Side-chain swaps in a minibinder against a bacterial uridylyltransferase

How does a small protein grip a surface rich in carboxylates, hydroxyls and exposed backbone, with only scattered hydrophobic patches? Water already serves those polar groups well, so a binder must make up for the hydrogen bonds it displaces. That is the problem at this site on UTP--glucose-1-phosphate uridylyltransferase from Poribacteria bacterium.

Target sequence: MLMPQEKWRRLGASSNPPNSPLRNIHRKMRCPPNLGGHLRLRSKPMKPIQKAIIPIAGYGTRLFPATKAVPKALFPIIAQDGIAKPVIQLIIEEALSAGVEEVCIVAQPQQVDPITDYFSGTVADAILEKAELAAQADRLTEIGQRLHFAIQEKPEGFGHAIYCAKDFAAGDPVMILLGDHLYISESETSCAKQLVDVYSQVGQSVTSLDLCHESELSLNGIVHGSPCAESPRLYILQQISEKPTVEFAQEHLRVEGVPAQRYLCNFGIDLLTPLLFEILDYNYKHRIVTHGEIQLRDAMSEMIKQEGMSGYRVAGQRYDTGNPQELLRTVNAFGLQGPYRDALLR

The binder has 87 residues, with two helices joined by a loop.

Starting sequence: MPTEAEKIAAELRRLTRRLRNNQGQLRIYRRALAGAEDPSLGFSSGRGGASPSVRARRQRFLRRQIAEVEAQIKETRALLAAARRRQ

Modelled complex:
Amino acid sequence: MLMPQEKWRRLGASSNPPNSPLRNIHRKMRCPPNLGGHLRLRSKPMKPIQKAIIPIAGYGTRLFPATKAVPKALFPIIAQDGIAKPVIQLIIEEALSAGVEEVCIVAQPQQVDPITDYFSGTVADAILEKAELAAQADRLTEIGQRLHFAIQEKPEGFGHAIYCAKDFAAGDPVMILLGDHLYISESETSCAKQLVDVYSQVGQSVTSLDLCHESELSLNGIVHGSPCAESPRLYILQQISEKPTVEFAQEHLRVEGVPAQRYLCNFGIDLLTPLLFEILDYNYKHRIVTHGEIQLRDAMSEMIKQEGMSGYRVAGQRYDTGNPQELLRTVNAFGLQGPYRDALLR
Amino acid sequence: MPTEAEKIAAELRRLTRRLRNNQGQLRIYRRALAGAEDPSLGFSSGRGGASPSVRARRQRFLRRQIAEVEAQIKETRALLAAARRRQ
């Protein structure tokens, strides 16, 4: 009966502590050796991921007028533990679950003070009188002690937002999370932790992947690469295309083992080496833009060419909080995973 | 009906939690102020930090919050001392 719990045996997952399987796969990969110079990079010890960057700049126009009263990042979600938490807290907690120690929020000037006040503002005596609520207040100050802020004064794109955190990164590898996406893991470890475990084993930048239908190409960054032998969720990346046409995707972005009309797309969490900031610095200084903006995807494409990148198809679901339909869907999905499931199903 | 001793003990617990919370708040605000005052620390816009006006606005907000929390800490310590004398 009991042996079931050694099931993380699976893995494994139960073998989350053992890093060896994926590293061994790398040493014995049967994928094309288009990673020549990149194999040499994988022979070096990688710094652990201890820093996260969360760009949140934007006016929240799709959620106006509510965003007039409250920044989008502070909209409440009922978390899986039944506690009401703002979106930004759930995103930070995703990063912290993976061993991240410091978090930089990249915000416009008007967003910074409300978020600072949320984690460090005055708490009423009535709250502190109840032990369970006082524990939540302690959690907020605990998180607040890990927060840093960078300012994006003008919304010049997602890649520019990350570049604003260059001094925070200080030459370290970083986790990048979208400021309006939440995740529900399908395994015993968080989506971010799954990705960090892969990073530790493959020794190079890792992007998280999802599957999307070709009808969704205009909404996504699409990835082309080769599956790794013995690791069905792991891919060696060759190309990233932002919102490609169906014709381009059918011709250039098909991936072996992915069903017809389906493509690998970005999931929303990236673990990137310090090369990222060298490329963003170059692109900023030389005004290398796509659609008038400095793009993360353009920098990642260059990273693929210079040092390689792996993609990992996360065992989990991603949820968008950035528009009314997706926010409603997200609220429902989180509610069904928590203690109020029965109330939702009535 | 709580006894006088039970009421004092509850007050001490409440005030101790308040002081701990205030001290955590103060640490966060002071660290944020240091970052807003030093362009080389964590409050940047990618090319040498936020503009002087953005930085100044942030500093004014943080100094106001620090002053409020410091006043609350002073008050809470006074209340704690008074409650301990009644114990």

All structures and binding effects described here come from computation rather than experiment. Each mutant is made from the working design, the best so far, and compared with it.

1. How does tyrosine in place of Phe61, in the binder's second helix, affect binding?

Result: Very negatively, the prediction says. Phe61 rests against the target's Asp113, whereas the mutant has no reliable bound model. The added hydroxyl may be hard to accommodate there, but no contacts are available to confirm this. Phe61 stays.

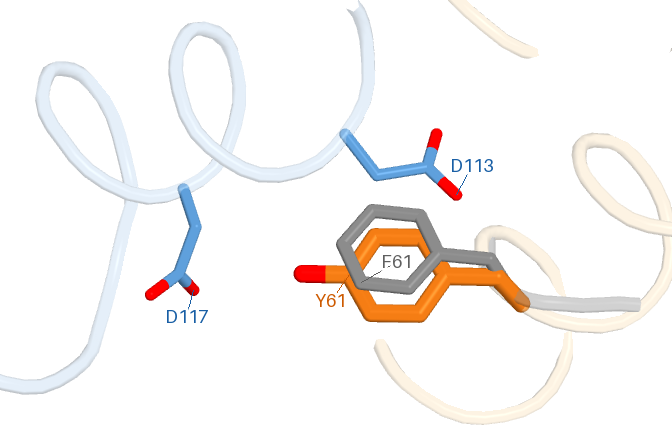
Tyrosine in place of Phe61, overlaid on the earlier pose near target Asp113 and Asp117, with the old side chain gray, the new one orange and target residues blue. Here and below, any dashes link polar atoms that lie close in one sampled model; a bond that most other predictions lack is treated as absent in the text.

2. Do tyrosine in place of Gln25 and aspartate in place of Phe61 together disrupt association?

Result: Yes, predicted association is severely disrupted. Gln25, in the first helix, touches the target's Ser120 and hydrogen-bonds to its Gly121 backbone. The mutant cannot be placed with confidence. Tyrosine may be too bulky, and aspartate may repel the target's Asp113, but their effects cannot be separated. Neither swap is kept.

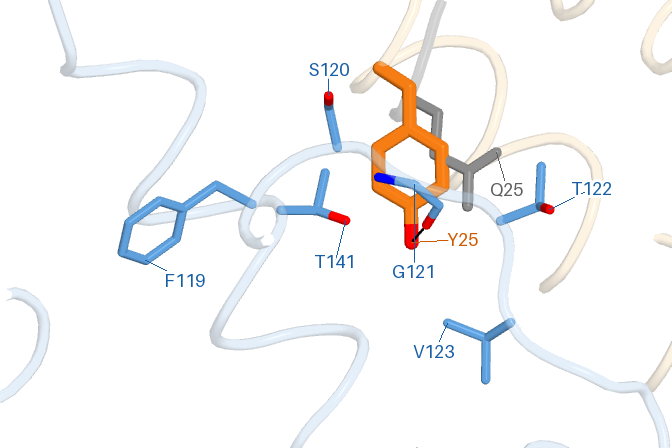
Tyrosine in place of Gln25, with target Ser120, Gly121 and their neighbors.

3. True or false: threonine in place of Tyr29, in the first helix, boosts affinity.

Result: False; predicted affinity falls sharply. Tyr29 lies against the target's Thr116 and Ser120 and hydrogen-bonds to its Asp117 and Ser120 backbone. No dependable pose emerges with threonine, which is probably too short to span these partners. Tyr29 stays.

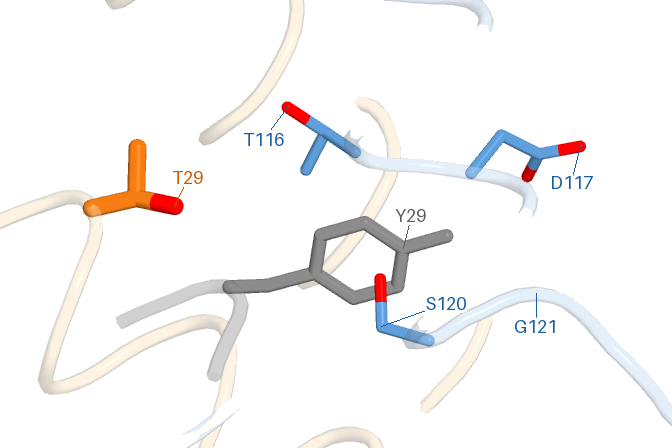
Threonine in place of Tyr29, overlaid on the earlier pose beside target Thr116, Asp117 and Ser120.

4. Is the mutant with leucine in place of Arg14 better, worse or the same for binding?

Result: Better, as modelled. This first-helix position gives up a salt bridge to the target's Glu129, but leucine still touches that residue and adds target Asp125 and Leu128. The binder's Asn21 also gains contact with target Val123. Broader packing appears to outweigh the charge pair, and Leu14 joins the working design.

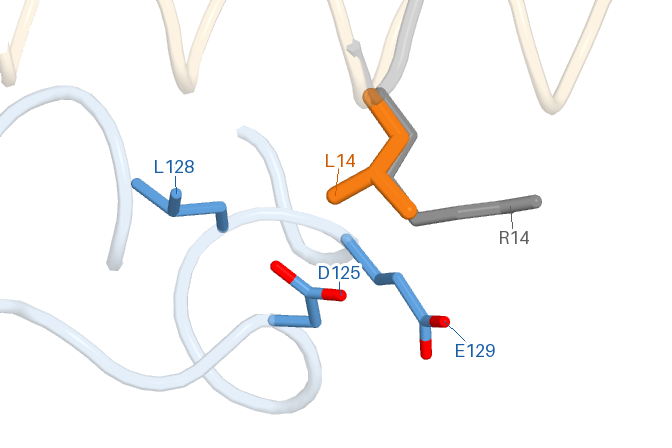
Leucine in place of Arg14, with target Asp125, Leu128 and Glu129.

5. Is there any binding penalty from leucine in place of Ser45, in the loop?

Result: None; it is a predicted bonus. Serine touches the target's Cys164, while leucine finds no lasting partner. Elsewhere, the binder's Gly48 backbone gains a hydrogen bond to target His160, and binder Val54 meets target Ile151. Binder Arg47 leaves the target's Tyr163 and like-charged Lys166. The benefit may therefore come indirectly, from a rearranged loop. Leu45 is kept.

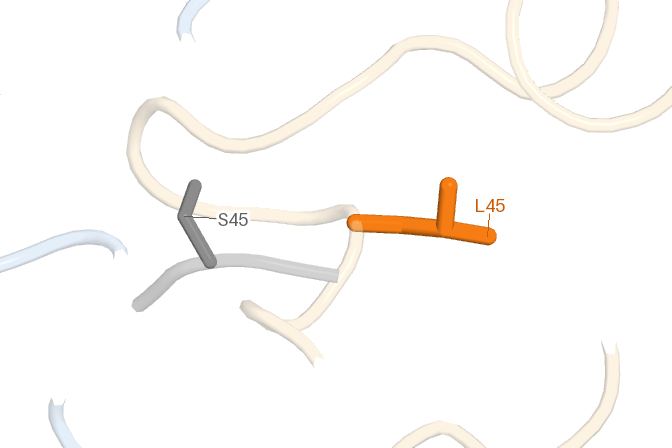
Leucine in place of Ser45, with the old binder overlaid on the new pose and no target residue near enough to draw.

6. What impact does phenylalanine in place of Leu14 have on binding?

Result: A strongly negative one is expected. The ring touches the same target residues, Asp125, Leu128 and Glu129. However, binder Arg17 loses its packing against target Leu128 and Ala131, and binder Gln72 loses its hydrogen bond to target Thr122. The larger ring may unsettle the fit, despite a new contact between binder Phe43 and target Ala150. Leu14 stays.

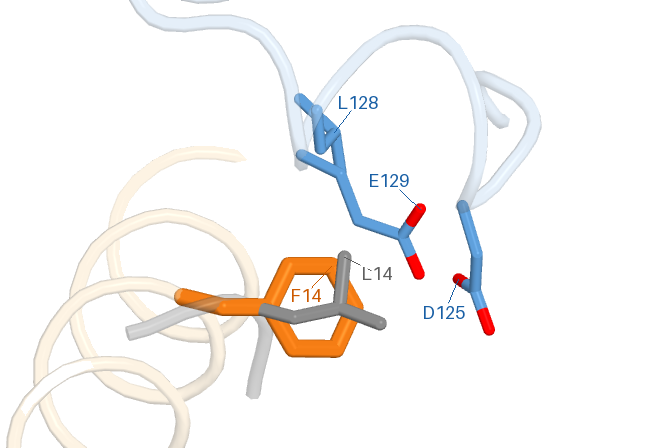
Phenylalanine in place of Leu14, with target Asp125, Leu128 and Glu129.

7. Does tryptophan in place of Tyr29 disrupt association?

Result: Yes, badly, in the model. Tryptophan still lies against the target's Thr116 and Ser120 but lacks tyrosine's hydrogen bonds to Asp117 and Ser120. In the binder's loop, the backbone bond to target Tyr284 passes from Arg47 to Gly46, and the bond to target His160 disappears. Together with the threonine mutant, this suggests that both tyrosine's reach and its hydroxyl matter. Tyr29 remains.

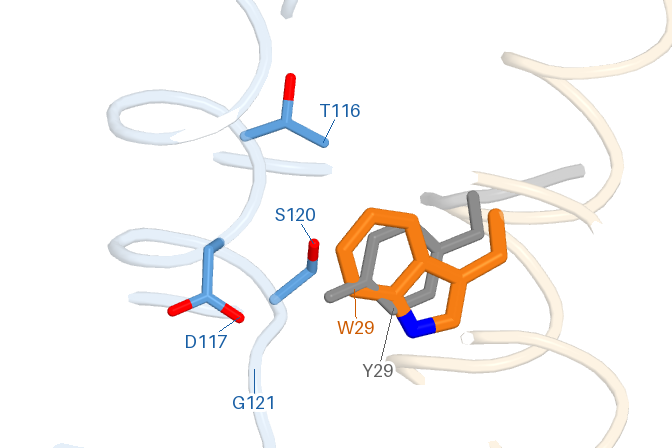
Tryptophan in place of Tyr29, with target Thr116, Asp117 and Ser120.

8. True or false: leucine in place of Gln25 raises affinity.

Result: False; computed affinity drops steeply, and no trustworthy pose remains. Leucine is close to glutamine in size, but its side chain cannot hydrogen-bond to the target's Gly121 backbone. A need for a well-placed amide would fit both this mutant and the earlier one carrying tyrosine here. Gln25 stays.

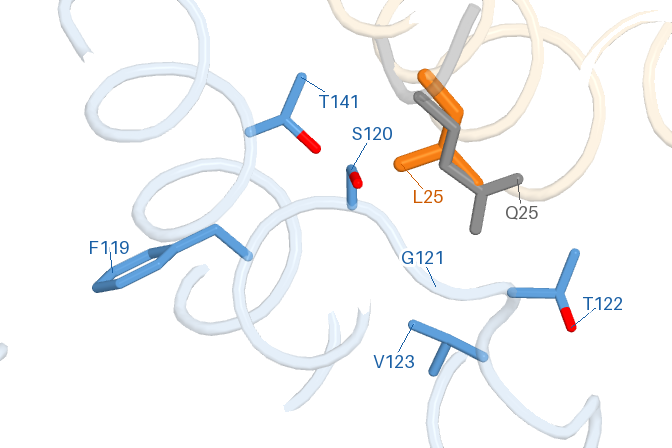
Leucine in place of Gln25, with target Ser120, Gly121 and their neighbors.

9. Does proline in place of Arg17 make binding better, worse or the same?

Result: Far worse, by prediction. Arg17 hydrogen-bonds to the backbone of the target's Leu128 and Glu129 and nestles against its Leu128, Ala131 and Ala134. The mutant has no convincing bound arrangement. Proline cannot supply those bonds and probably also distorts the first helix. Arg17 stays.

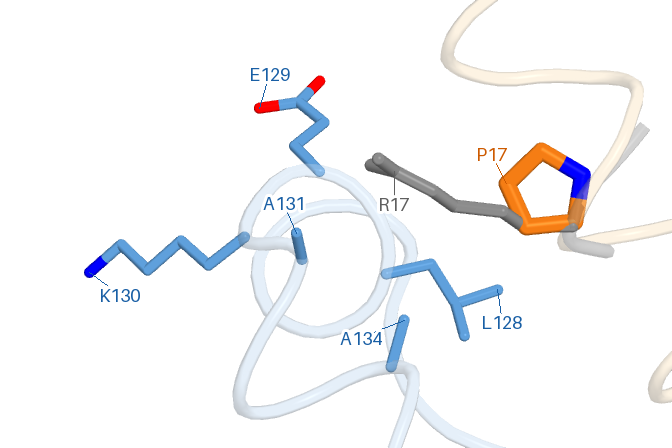
Proline in place of Arg17, with target Leu128, Glu129, Ala131 and Ala134.

10. Any binding penalty from phenylalanine in place of Arg47, in the loop?

Result: Yes, a penalty is predicted. Arg47 leans on the target's Tyr284 and bonds to it through its own backbone. Phenylalanine instead meets target Val112, Phe149 and Ile151, and the binder shifts. Its Arg58 gains packing against target Thr116, but its Tyr29, Gly48 and Val54 lose links to target Asp117, His160 and Ile151, respectively. Reaching the hydrophobic patch seems to cost more than it returns, so Arg47 stays.

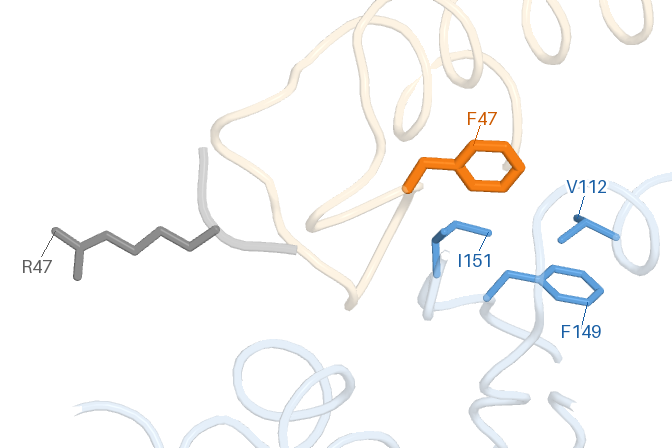
Phenylalanine in place of Arg47, with the old binder overlaid on the new pose near target Val112, Phe149 and Ile151.

11. How would you describe the impact of lysine in place of Arg47?

Result: Negligible, according to the prediction. Lysine only grazes the target's Tyr284, so arginine's closer contact appears dispensable. A flexible, positive side chain may suffice, without drawing the loop elsewhere as phenylalanine seems to. The working design keeps Arg47.

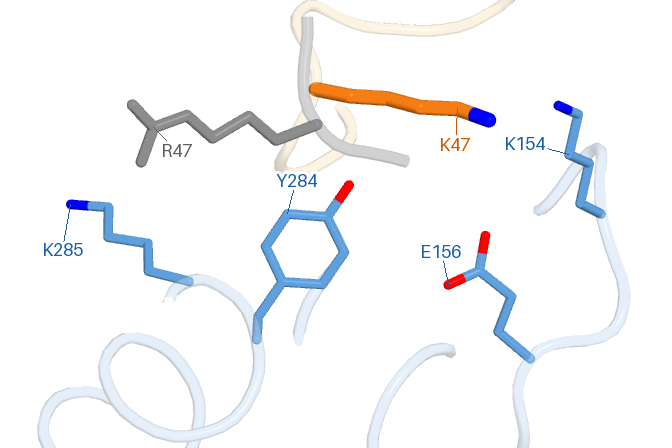
Lysine in place of Arg47, with target Lys154, Glu156, Tyr284 and Lys285.

12. Do lysine in place of Arg31 and lysine in place of Gln65 together disrupt association?

Result: No, modelled association is promoted. In the first helix, Lys31 preserves the bond to the target's Gln145 backbone and the packing against its His148, but loses arginine's salt bridge to target Glu102 and hydrogen bond to His148. In the second helix, Gln65 only brushes the target's Asp117, whereas Lys65 forms a salt bridge with it. That charge pair is a plausible contributor, though neither swap is tested alone. Both are carried forward.

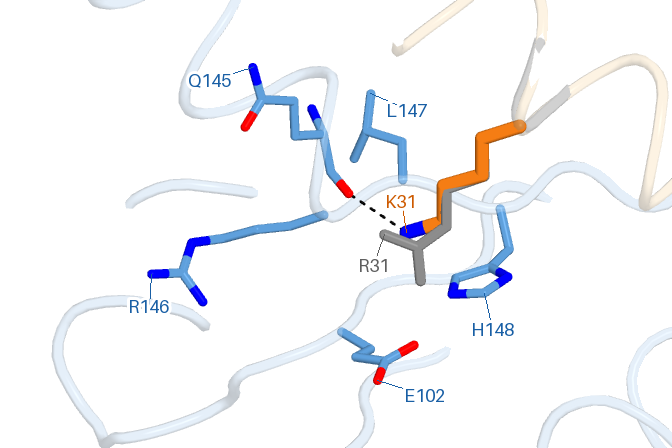
Lysine in place of Arg31, with target Glu102, Gln145 and His148.

13. True or false: lysine in place of Val54, in the second helix, boosts affinity.

Result: False; expected affinity is much lower. Valine sits against the target's Pro109, Ile151 and Glu153. Lysine keeps the Pro109 contact and forms a salt bridge with Glu153, but loses Ile151, while the binder's Ser51 loses a hydrogen bond to Glu153. Compact nonpolar packing apparently suits this spot better than a charge pair. Val54 stays.

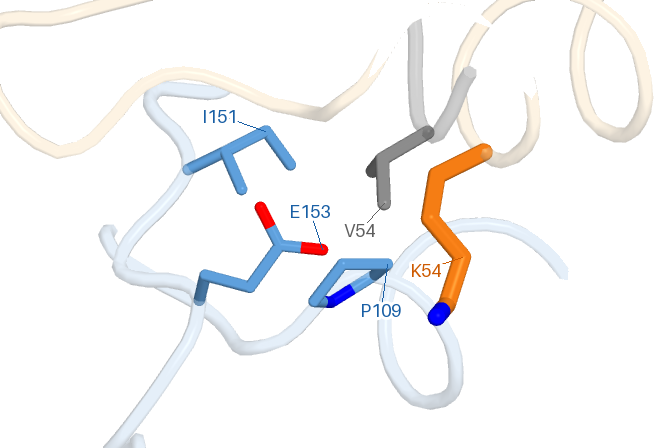
Lysine in place of Val54, with target Pro109, Ile151 and Glu153.

14. Is binding better, worse or the same with glutamate in place of Gly35, in the first helix?

Result: About the same, as computed. Glycine has no consistent partner, while glutamate hydrogen-bonds to the target's His148. The new bond may merely repay the cost of taking a carboxylate partly out of water. The swap is not kept.

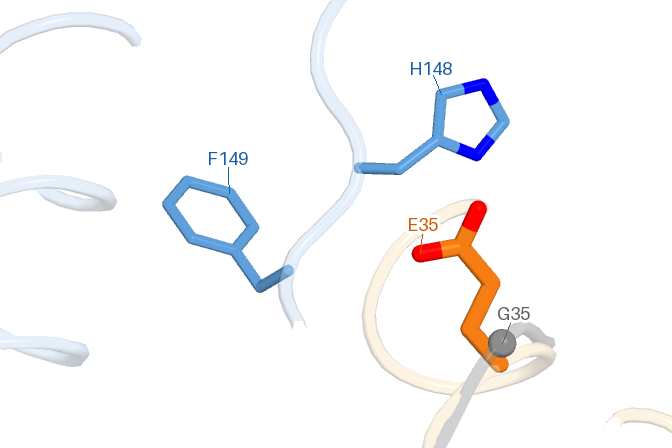
Glutamate in place of Gly35, with target His148 and Phe149.

The best design overall has leucine in place of both Arg14 and Ser45, and lysine in place of both Arg31 and Gln65. Its interface is modelled with confidence, and it is predicted to bind far better than the starting design.

Final sequence: MPTEAEKIAAELRLLTRRLRNNQGQLRIYRKALAGAEDPSLGFSLGRGGASPSVRARRQRFLRRKIAEVEAQIKETRALLAAARRRQ

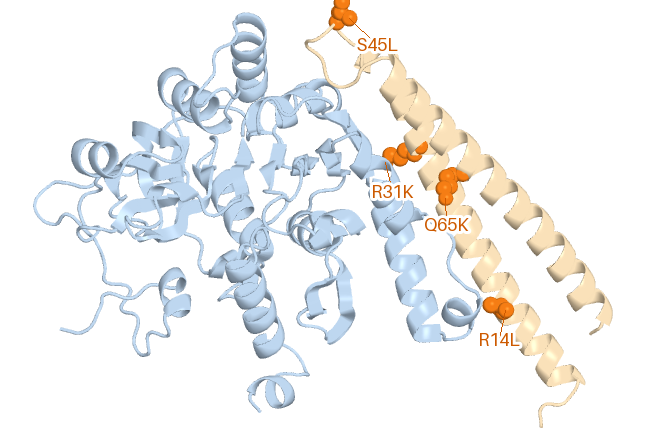
The final complex, with the target pale blue, the binder pale orange and side chains that differ from the start as orange spheres.

What does this target want from a binder? Along the binder's first helix, the predictions favor a medium-sized aliphatic side chain at position 14, with Arg17 and Gln25 bonding to target backbone and Tyr29 supplying both a ring and a hydroxyl. The binder's Arg18 and Arg20 add salt bridges and its Ile28 adds packing, though no mutant tests them.

On the second helix, the predictions favor compact Val54 and nonpolar Phe61, flanking the untested Arg58, which pairs with target Asp113. Binder Lys65, facing target Asp117, is favored in combination with Lys31. The loop fares better with leucine than serine at 45 and accepts arginine or lysine at 47.

The predictions argue against proline at 17, aromatic rings at 14 or 47, added polarity at 54 or 61, and giving up the hydrogen bonds at 25 or 29. They also suggest weighing every new contact against those it displaces.